Client: My target is endoribonuclease L-PSP from Pseudomonadota, possibly just one domain of it: MTIDRHPDGLIGKCSAAVHGGLAYIVANAPEPGEGILDQTSGCLAELDRLLRSVGSDRTRVLQVTVYLSDIADKPRMDSIWMPWIGAEENWPQRACVGADLDPGYLIEIVATAVVGSD

My starting design is a 79-residue minibinder: MTEEEEYEEEKEFFRSIMNYLVERLKELKEMKKKTKSKKKRKKIEQRMKWVREDIAYLLEKYGKKFPEYGNYKYLKLLN

The two are predicted to dock like this:
């Protein structure tokens, strides 16, 4: 069994790893320093790109952990997330937690998604 | 996907975000009316202020790209 690893140009990690029909993905905001609405939008666009790169999409996400540098931002993050994720039949298991992130970053998303036929 | 299809998808996403925020504002107004605690009412008011600011920010940022949604300016009437 082979693990497919999708490099992101950073030492010691990759952006996505695929094995057994599952993709394990980390999406970061591309523009640190912007506000939570912009960083969430950018992070979800990056997640879309990574999902497509492994043959998946937002309707096939199983599990999500959202890390926020300030948990008080959760309602504002949700104002972008809810339209993005759309219909209830596509809602993943989700946790949203506060954590220290690298300077300027307000959000980071870790996701697991189905790749290919189930 | 064509450039026209991408534009329409972006426009629909912007509309969906704005509609979500408008509905959230209506919900907060109803919660405020039903809340007796002064401390809790003040927290609801702050969340409403945040939602109004986010609506205004998004209209300023994306209003030129999607001019048919300029009527969201009337959402200020939803204090």
């Amino acid at each position: 069994m082979t693990i497919d690893r999708h490099p992101d140009g950073l030492i010691g990690k990759c952006s996505a790893a695929v094995h057994g029909g599952l993709a394990y993905i980390v999406a970061n905001a591309p523009e640190p320093g912007e506000g939570i609405l912009d960083q969430t939008s950018g992070c979800l666009a990056e997640l879309d790109r990574l999902l497509r790169s492994v043959g998946s999409d937002r309707t096939r996400v199983l599990q999500v952990t959202v890390y926020l540098s300030d948990i008080a931002d959760k309602p504002r993050m949700d104002s972008i997330w809810m339209p993005w994720i759309g219909a209830e039949e596509n809602w993943p298991q989700r946790a949203c937690v506060g954590a220290d992130l690298d300077p300027g970053y307000l959000i980071e998303i870790v996701a697991t998604a189905v790749v290919g036929s189930d | 996907m064509t450039e026209e299809e991408e534009y329409e998808e972006e426009k629909e996403f912007f509309r969906s975000i704005m509609n979500y925020l408008v509905e959230r504002l209506k919900e907060l107004k109803e919660m405020k009316k039903k809340t007796k605690s002064k401390k809790k009412r003040k927290k609801i008011e702050q969340r409403m202020k945040w939602v109004r600011e986010d609506i205004a920010y998004l209209l300023e940022k994306y209003g030129k790209k999607f001019p048919e949604y300029g009527n969201y300016k009337y959402l200020k009437l939803l204090n």

How does it sit on the target?

Consultant: The structures and outcomes here are all computed, and none comes from a laboratory measurement. Two binder helices meet a helical patch of the target. On helix 1, F13 lies against the target's I80, P83 and W84, S16 against P83, and I17 against I80 and P83. Y20 spans the target's D78, S79, M82 and P83, and L21 touches S79.

On helix 2, D54 forms a salt bridge with the target's R76, and both D54 and L58 touch its L37. The target's D38 has a hydrogen bond with Y57 and a salt bridge with K61.

Client: Take D54R, replacing the binder aspartate that touches the target's L37 and pairs with its R76. Does this mutant hold on more tightly?

Consultant: Seemingly not; its predicted grip loosens greatly, and no reliable bound arrangement emerges. The likely reason is that an attractive charge pair becomes two arginines facing each other, with extra bulk to accommodate as well.

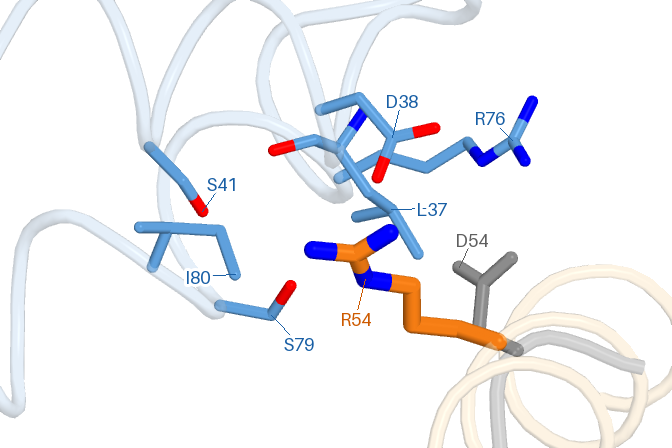
D54R laid onto the earlier pose, with the old side chain gray, the new one orange and target residues, including L37 and R76, blue. Throughout, dashed lines are the polar contacts of just the one model drawn; the description keeps to bonds found in a majority of the models.

Client: D54E changes the same partner of R76 but keeps its negative charge. What do you predict for target engagement?

Consultant: Probably much weaker engagement, again without a dependable pose. Charge alone appears insufficient. Glutamate is one carbon longer, which may put its carboxylate in the wrong place for R76 or crowd L37.

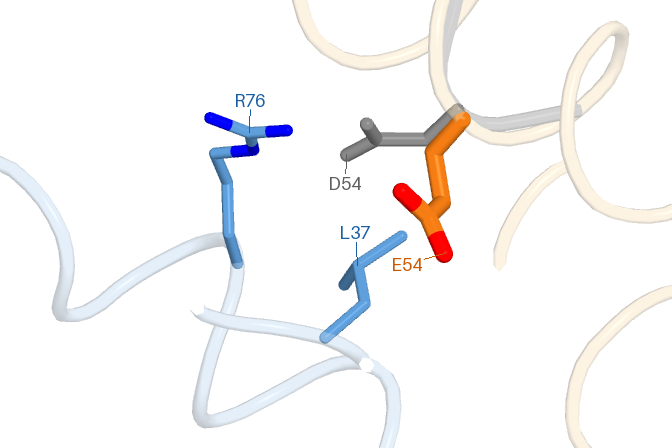
D54E laid onto the earlier pose, beside the target's L37 and R76.

Client: F13I replaces the helix 1 ring that rests against the target's I80, P83 and W84. Does it retain, exceed or fall short of the starting design's binding?

Consultant: It is predicted to fall far short, and its placement is uncertain. Isoleucine is still hydrophobic, but it is shorter and branches near the backbone. It probably cannot cover those three residues as a flat aromatic ring does.

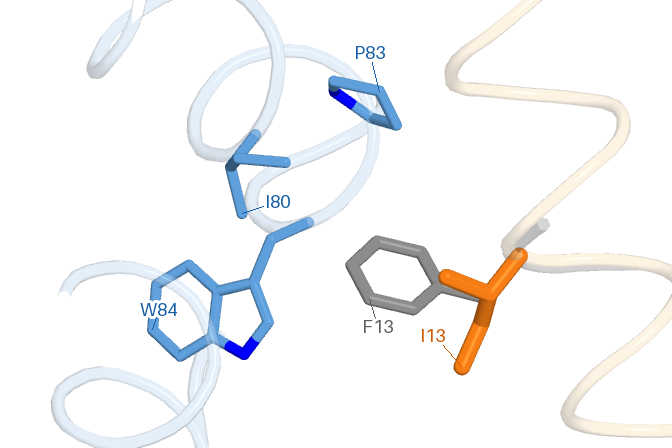
F13I with the target's I80, P83 and W84.

Client: The binder's Y20 stretches across the target's D78, S79, M82 and P83. Does Y20R make it stickier?

Consultant: No, it is expected to be far less sticky, with no convincing docked structure. Arginine might seem a good partner for D78, but a flexible, charged chain is probably a poor substitute for a ring lying over methionine and proline.

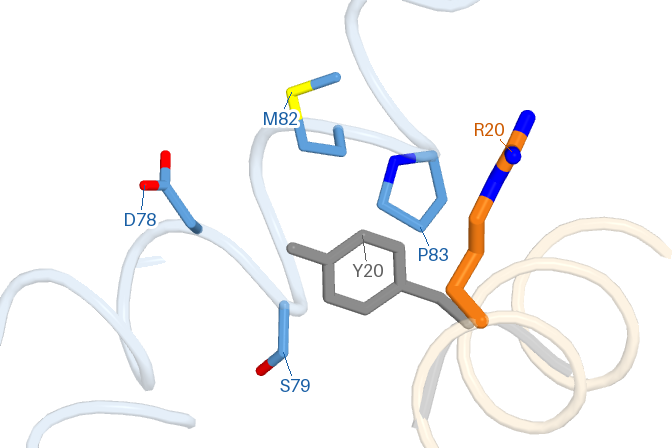
Y20R laid onto the earlier pose, with the target's D78, S79, M82 and P83.

Client: S16, also on helix 1, sits against the target's P83. Briefly: S16A and binding?

Consultant: It improves predicted binding, so this becomes the best design so far and A16 carries forward. The alanine only grazes P83, so added contact does not explain the gain. Alanine favors helices more than serine does, and it may also help to remove a hydroxyl from beside a nonpolar proline ring.

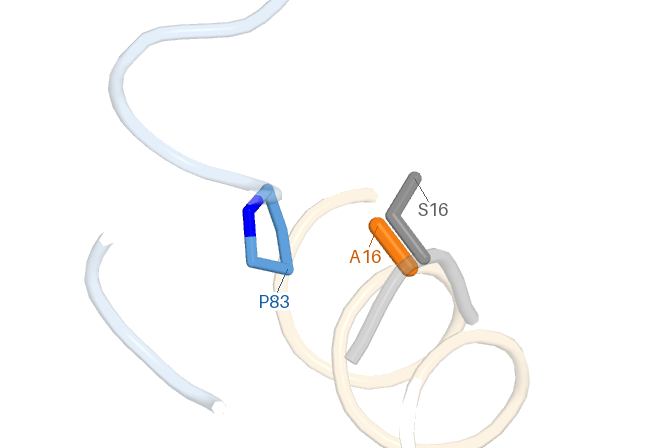
S16A next to the target's P83.

Client: Consider F14Y on helix 1 together with L75V on helix 3. Neither original residue keeps steady contact with the target. Is the hold any tighter?

Consultant: Seemingly not; the modelled grip stays similar to that of the best design so far, and neither edit is kept. The new residues make no lasting target contact either, which fits two conservative substitutions outside the interface.

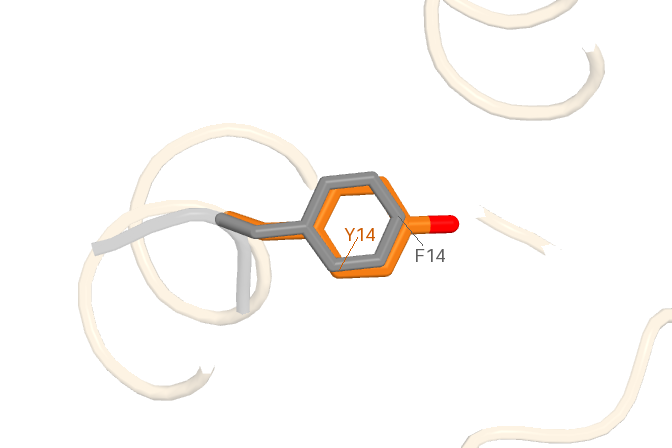
F14Y, with no target residue close enough to be drawn.

Client: The binder's L21 touches the target's S79. What would L21Y do to engagement?

Consultant: Probably weaken it severely, and the mutant has no trustworthy pose. Tyrosine is longer and more rigid than leucine, so it may be hard to fit between the binder helix and the target surface.

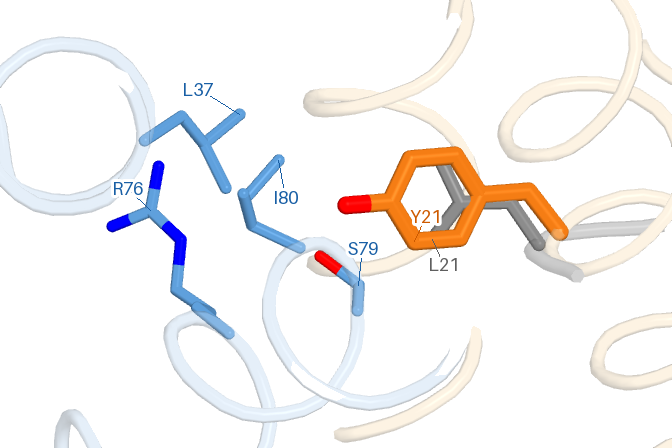
L21Y laid onto the earlier pose, near the target's L37, R76, S79 and I80.

Client: Y20V puts a small hydrophobic residue in place of the tyrosine covering the target's D78, S79, M82 and P83. How does it compare with the best design so far?

Consultant: Its computed binding falls far short, and where it would sit is unclear. Valine presumably lacks the reach to span that surface. Taken with Y20R, this suggests that neither length nor hydrophobicity alone can replace the broad ring.

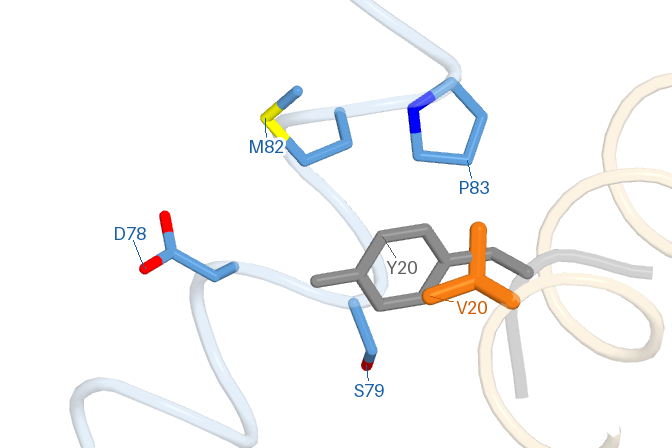
Y20V with the target's D78, S79, M82 and P83.

Client: Now I17A with Y20K. I17 contacts the target's I80 and P83, and Y20 covers that same stretch from D78 to P83. Is the binder stickier?

Consultant: No, it is predicted to be much less sticky, with no well-defined complex. Alanine removes nonpolar bulk, and lysine trades the ring for a flexible, charged chain. Since other Y20 replacements also fare badly, Y20K could account for the loss alone, and the cost of I17A remains unknown.

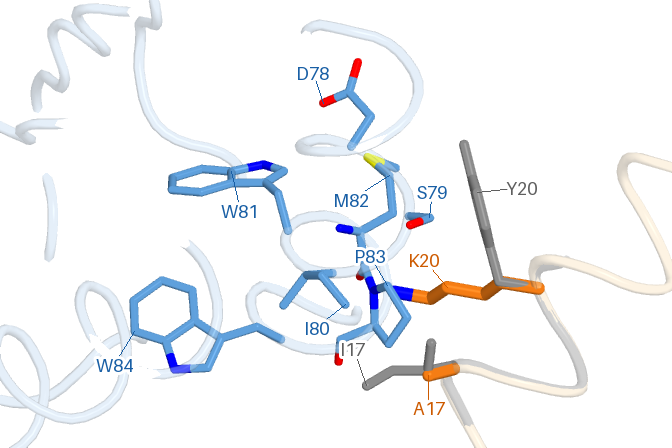
I17A and Y20K laid onto the earlier pose, along the target's D78 to W84.

Client: On helix 2, Y57 leans on the target's D38 and hydrogen-bonds to it. In short, what does Y57D do to binding?

Consultant: It sharply impairs predicted binding and leaves the pose unresolved. Aspartate loses both the ring and the hydroxyl donor, and it brings a negative charge near D38, so repulsion may add to the lost contact.

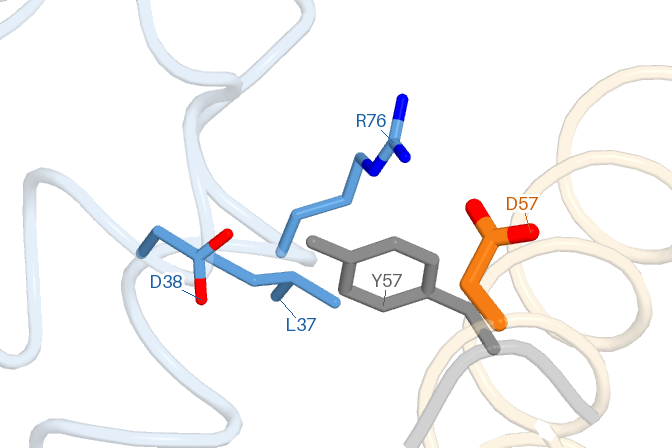
Y57D near the target's L37, D38 and R76.

Client: Y57M replaces that same partner of D38 with an uncharged side chain. Does it grip more tightly?

Consultant: Seemingly not; the computed grip is far looser, and no credible pose appears. Methionine brings no negative charge, so repulsion cannot be the whole story at this position. Both replacements lack tyrosine's ring and hydroxyl, and these mutants cannot tell us which matters more.

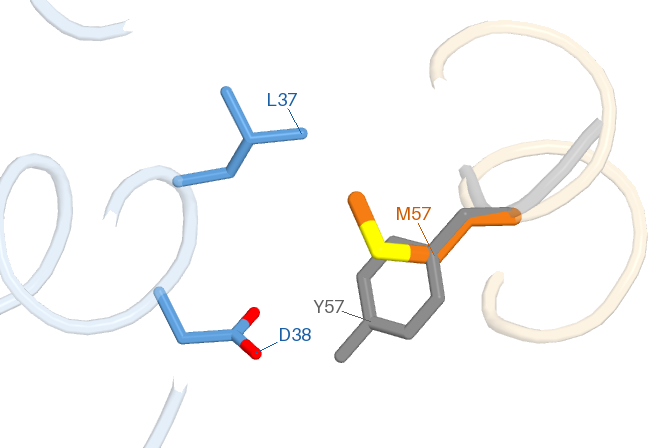
Y57M laid onto the earlier pose, beside the target's L37 and D38.

Client: W50, on helix 2, has no consistent contact with the target. What do you expect from W50Q?

Consultant: Probably stronger engagement, and Q50 joins A16 in the best design so far. The glutamine now rests against the target's R76, the arginine that pairs with the binder's D54. A slimmer, polar side chain plausibly fits beside that charged pair more easily than tryptophan does.

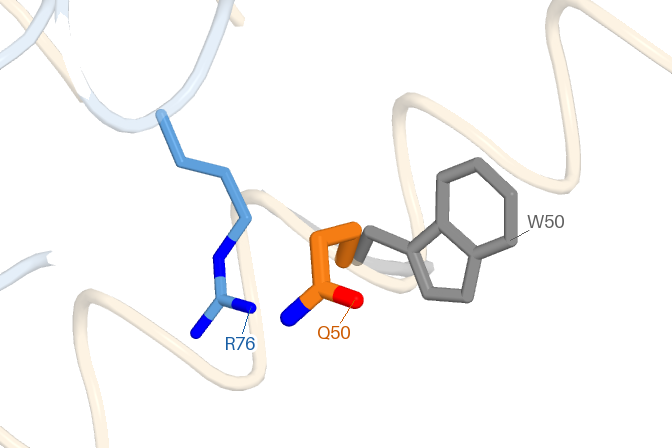
W50Q beside the target's R76.

Client: Take F13Y with L58E. F13 meets the target's I80, P83 and W84, while L58 meets its L37. Does this mutant match the best design so far, beat it or fall short?

Consultant: It falls far short in the prediction, without a reliable binding position. One edit adds a hydroxyl at a nonpolar patch, and the other sets a charge against leucine, near the acidic D38. Either could be costly, and the blame cannot be divided.

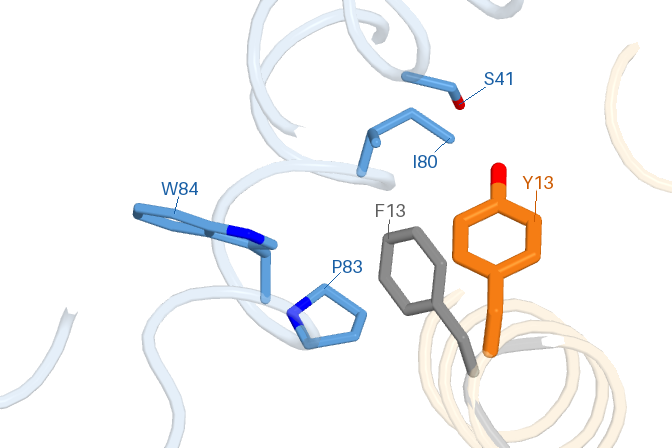
F13Y laid onto the earlier pose, with the target's S41, I80, P83 and W84.

Client: R24E on helix 1 and E45K on helix 2 reverse two charges, both at positions without steady target contact. Do they make the binder stickier?

Consultant: Yes, it is predicted to be stickier, and both edits enter the best design so far. Neither new residue makes steady target contact, so the contacts do not explain the gain. Longer-range electrostatics or interactions within the binder might, but neither edit can be credited alone.

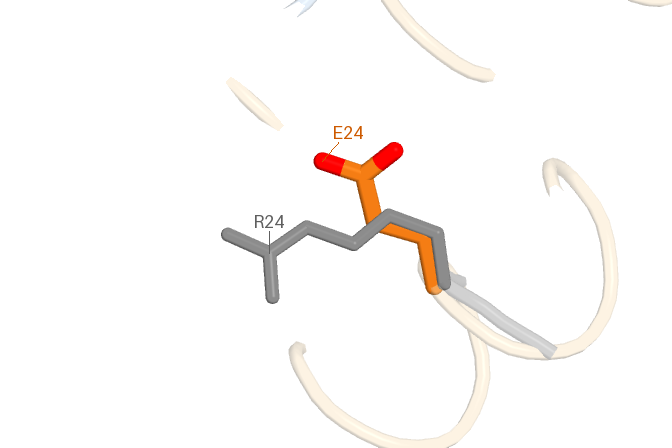
R24E, with no target residue near enough to be drawn.

Client: With Q50, E24 and K45 now in place, return to L21Y, at the leucine touching the target's S79. Briefly, its effect on binding?

Consultant: It impairs modelled binding, though less drastically than before, and is not kept. This time a pose emerges, with Y21 against S79. The binder's E24 and R47 gain hydrogen bonds to S79, and K61 gains a salt bridge to the target's E34. However, F13 loses its contact with the target's P83, and Y20 with D78. The larger ring seems to nudge helix 1 out of its fit, and the new polar contacts apparently do not compensate.

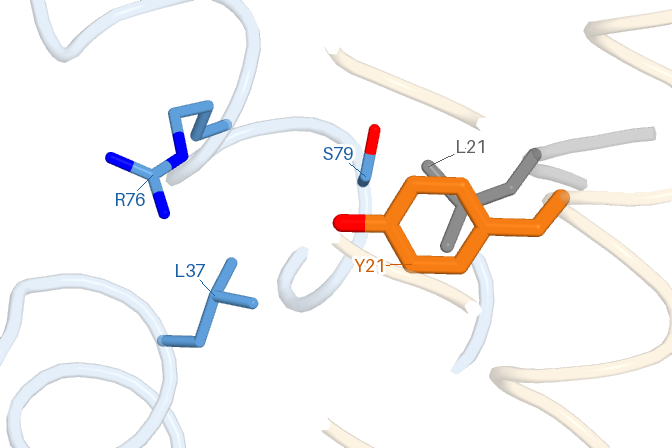
L21Y with the target's L37, R76 and S79.

Client: Suppose L21Y, beside the target's S79, comes with N19D, at a helix 1 position lacking steady target contact. Does that hold on more tightly than the best design so far?

Consultant: Seemingly not; the predicted grip loosens, and neither edit is kept. D19 makes no stable contact, and Y21 again touches S79. The E24 and R47 hydrogen bonds to S79 reappear, and K61 gains contact with the target's D38, but F13 again loses P83 and Y20 loses D78. The repeated pattern points to L21Y as the likely cause.

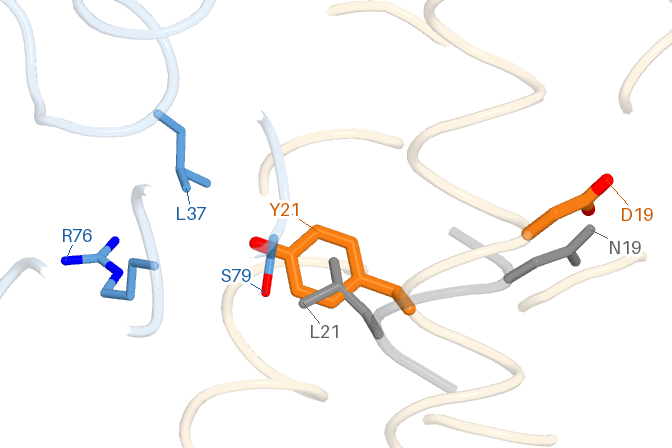
L21Y and N19D, with the target's L37, R76 and S79.

Client: Consider Y20R with K45E. Y20 covers the target's D78, S79, M82 and P83, while K45 has no steady contact and would revert to its starting residue. What happens to engagement?

Consultant: It probably becomes much weaker. The binder shifts, R20 lands against the target's P75, and L21 loses its contact with S79. E45 makes no steady contact. Losing the tyrosine is the likelier cause, given the earlier Y20R result, although a contribution from K45E cannot be excluded.

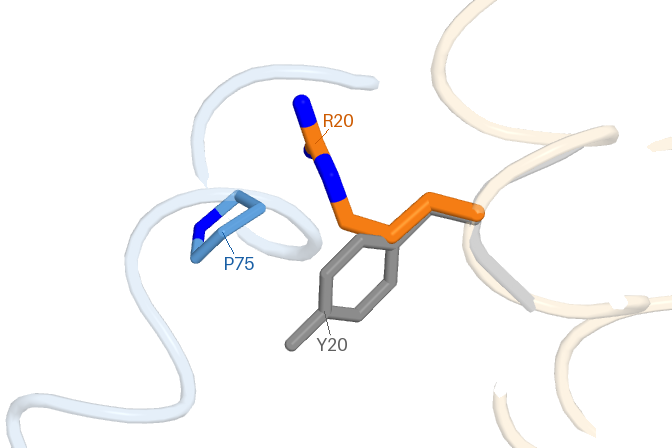
Y20R near the target's P75, with the old binder laid onto the new pose.

Client: Which design comes out best overall?

Consultant: The one carrying S16A, R24E, E45K and W50Q: MTEEEEYEEEKEFFRAIMNYLVEELKELKEMKKKTKSKKKRKKIKQRMKQVREDIAYLLEKYGKKFPEYGNYKYLKLLN

Its predicted binding is far better than that of the start, and its interface is modelled with confidence. It keeps the original contacts, with A16 resting against the target's P83, and adds Q50 against R76.

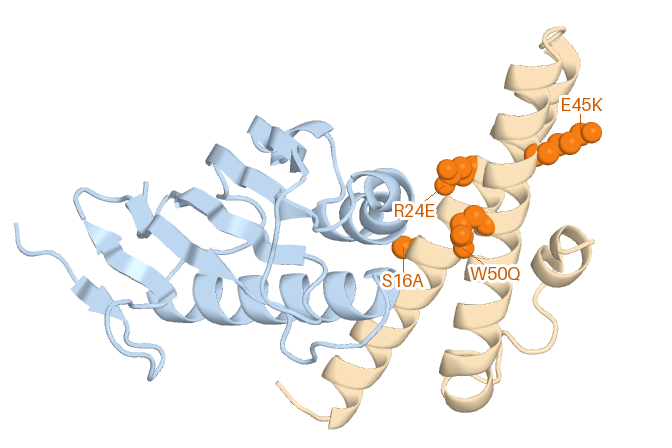
The whole final complex, with the target pale blue, the binder pale orange and side chains that differ from the start as orange spheres.

Client: So what does this target want from a binder?

Consultant: On helix 1, the predictions favor broad aromatic coverage, with phenylalanine at 13 over the target's I80, P83 and W84, and tyrosine at 20 across its D78, S79, M82 and P83. They favor a small alanine at 16 and leucine over tyrosine at 21.

On helix 2, they favor a short aspartate at 54 and a glutamine at 50 for the target's R76, and tyrosine at 57 for its D38. The binder's I17 and L58 supply nonpolar contacts and K61 a salt bridge, though none is varied alone. E24 and K45 are favored as a pair, without steady target contact.

The predictions argue against swapping the rings at 13, 20 or 57 for nonaromatic side chains, lengthening or reversing the charge of D54, and adding bulk at 21, even when it brings new hydrogen bonds.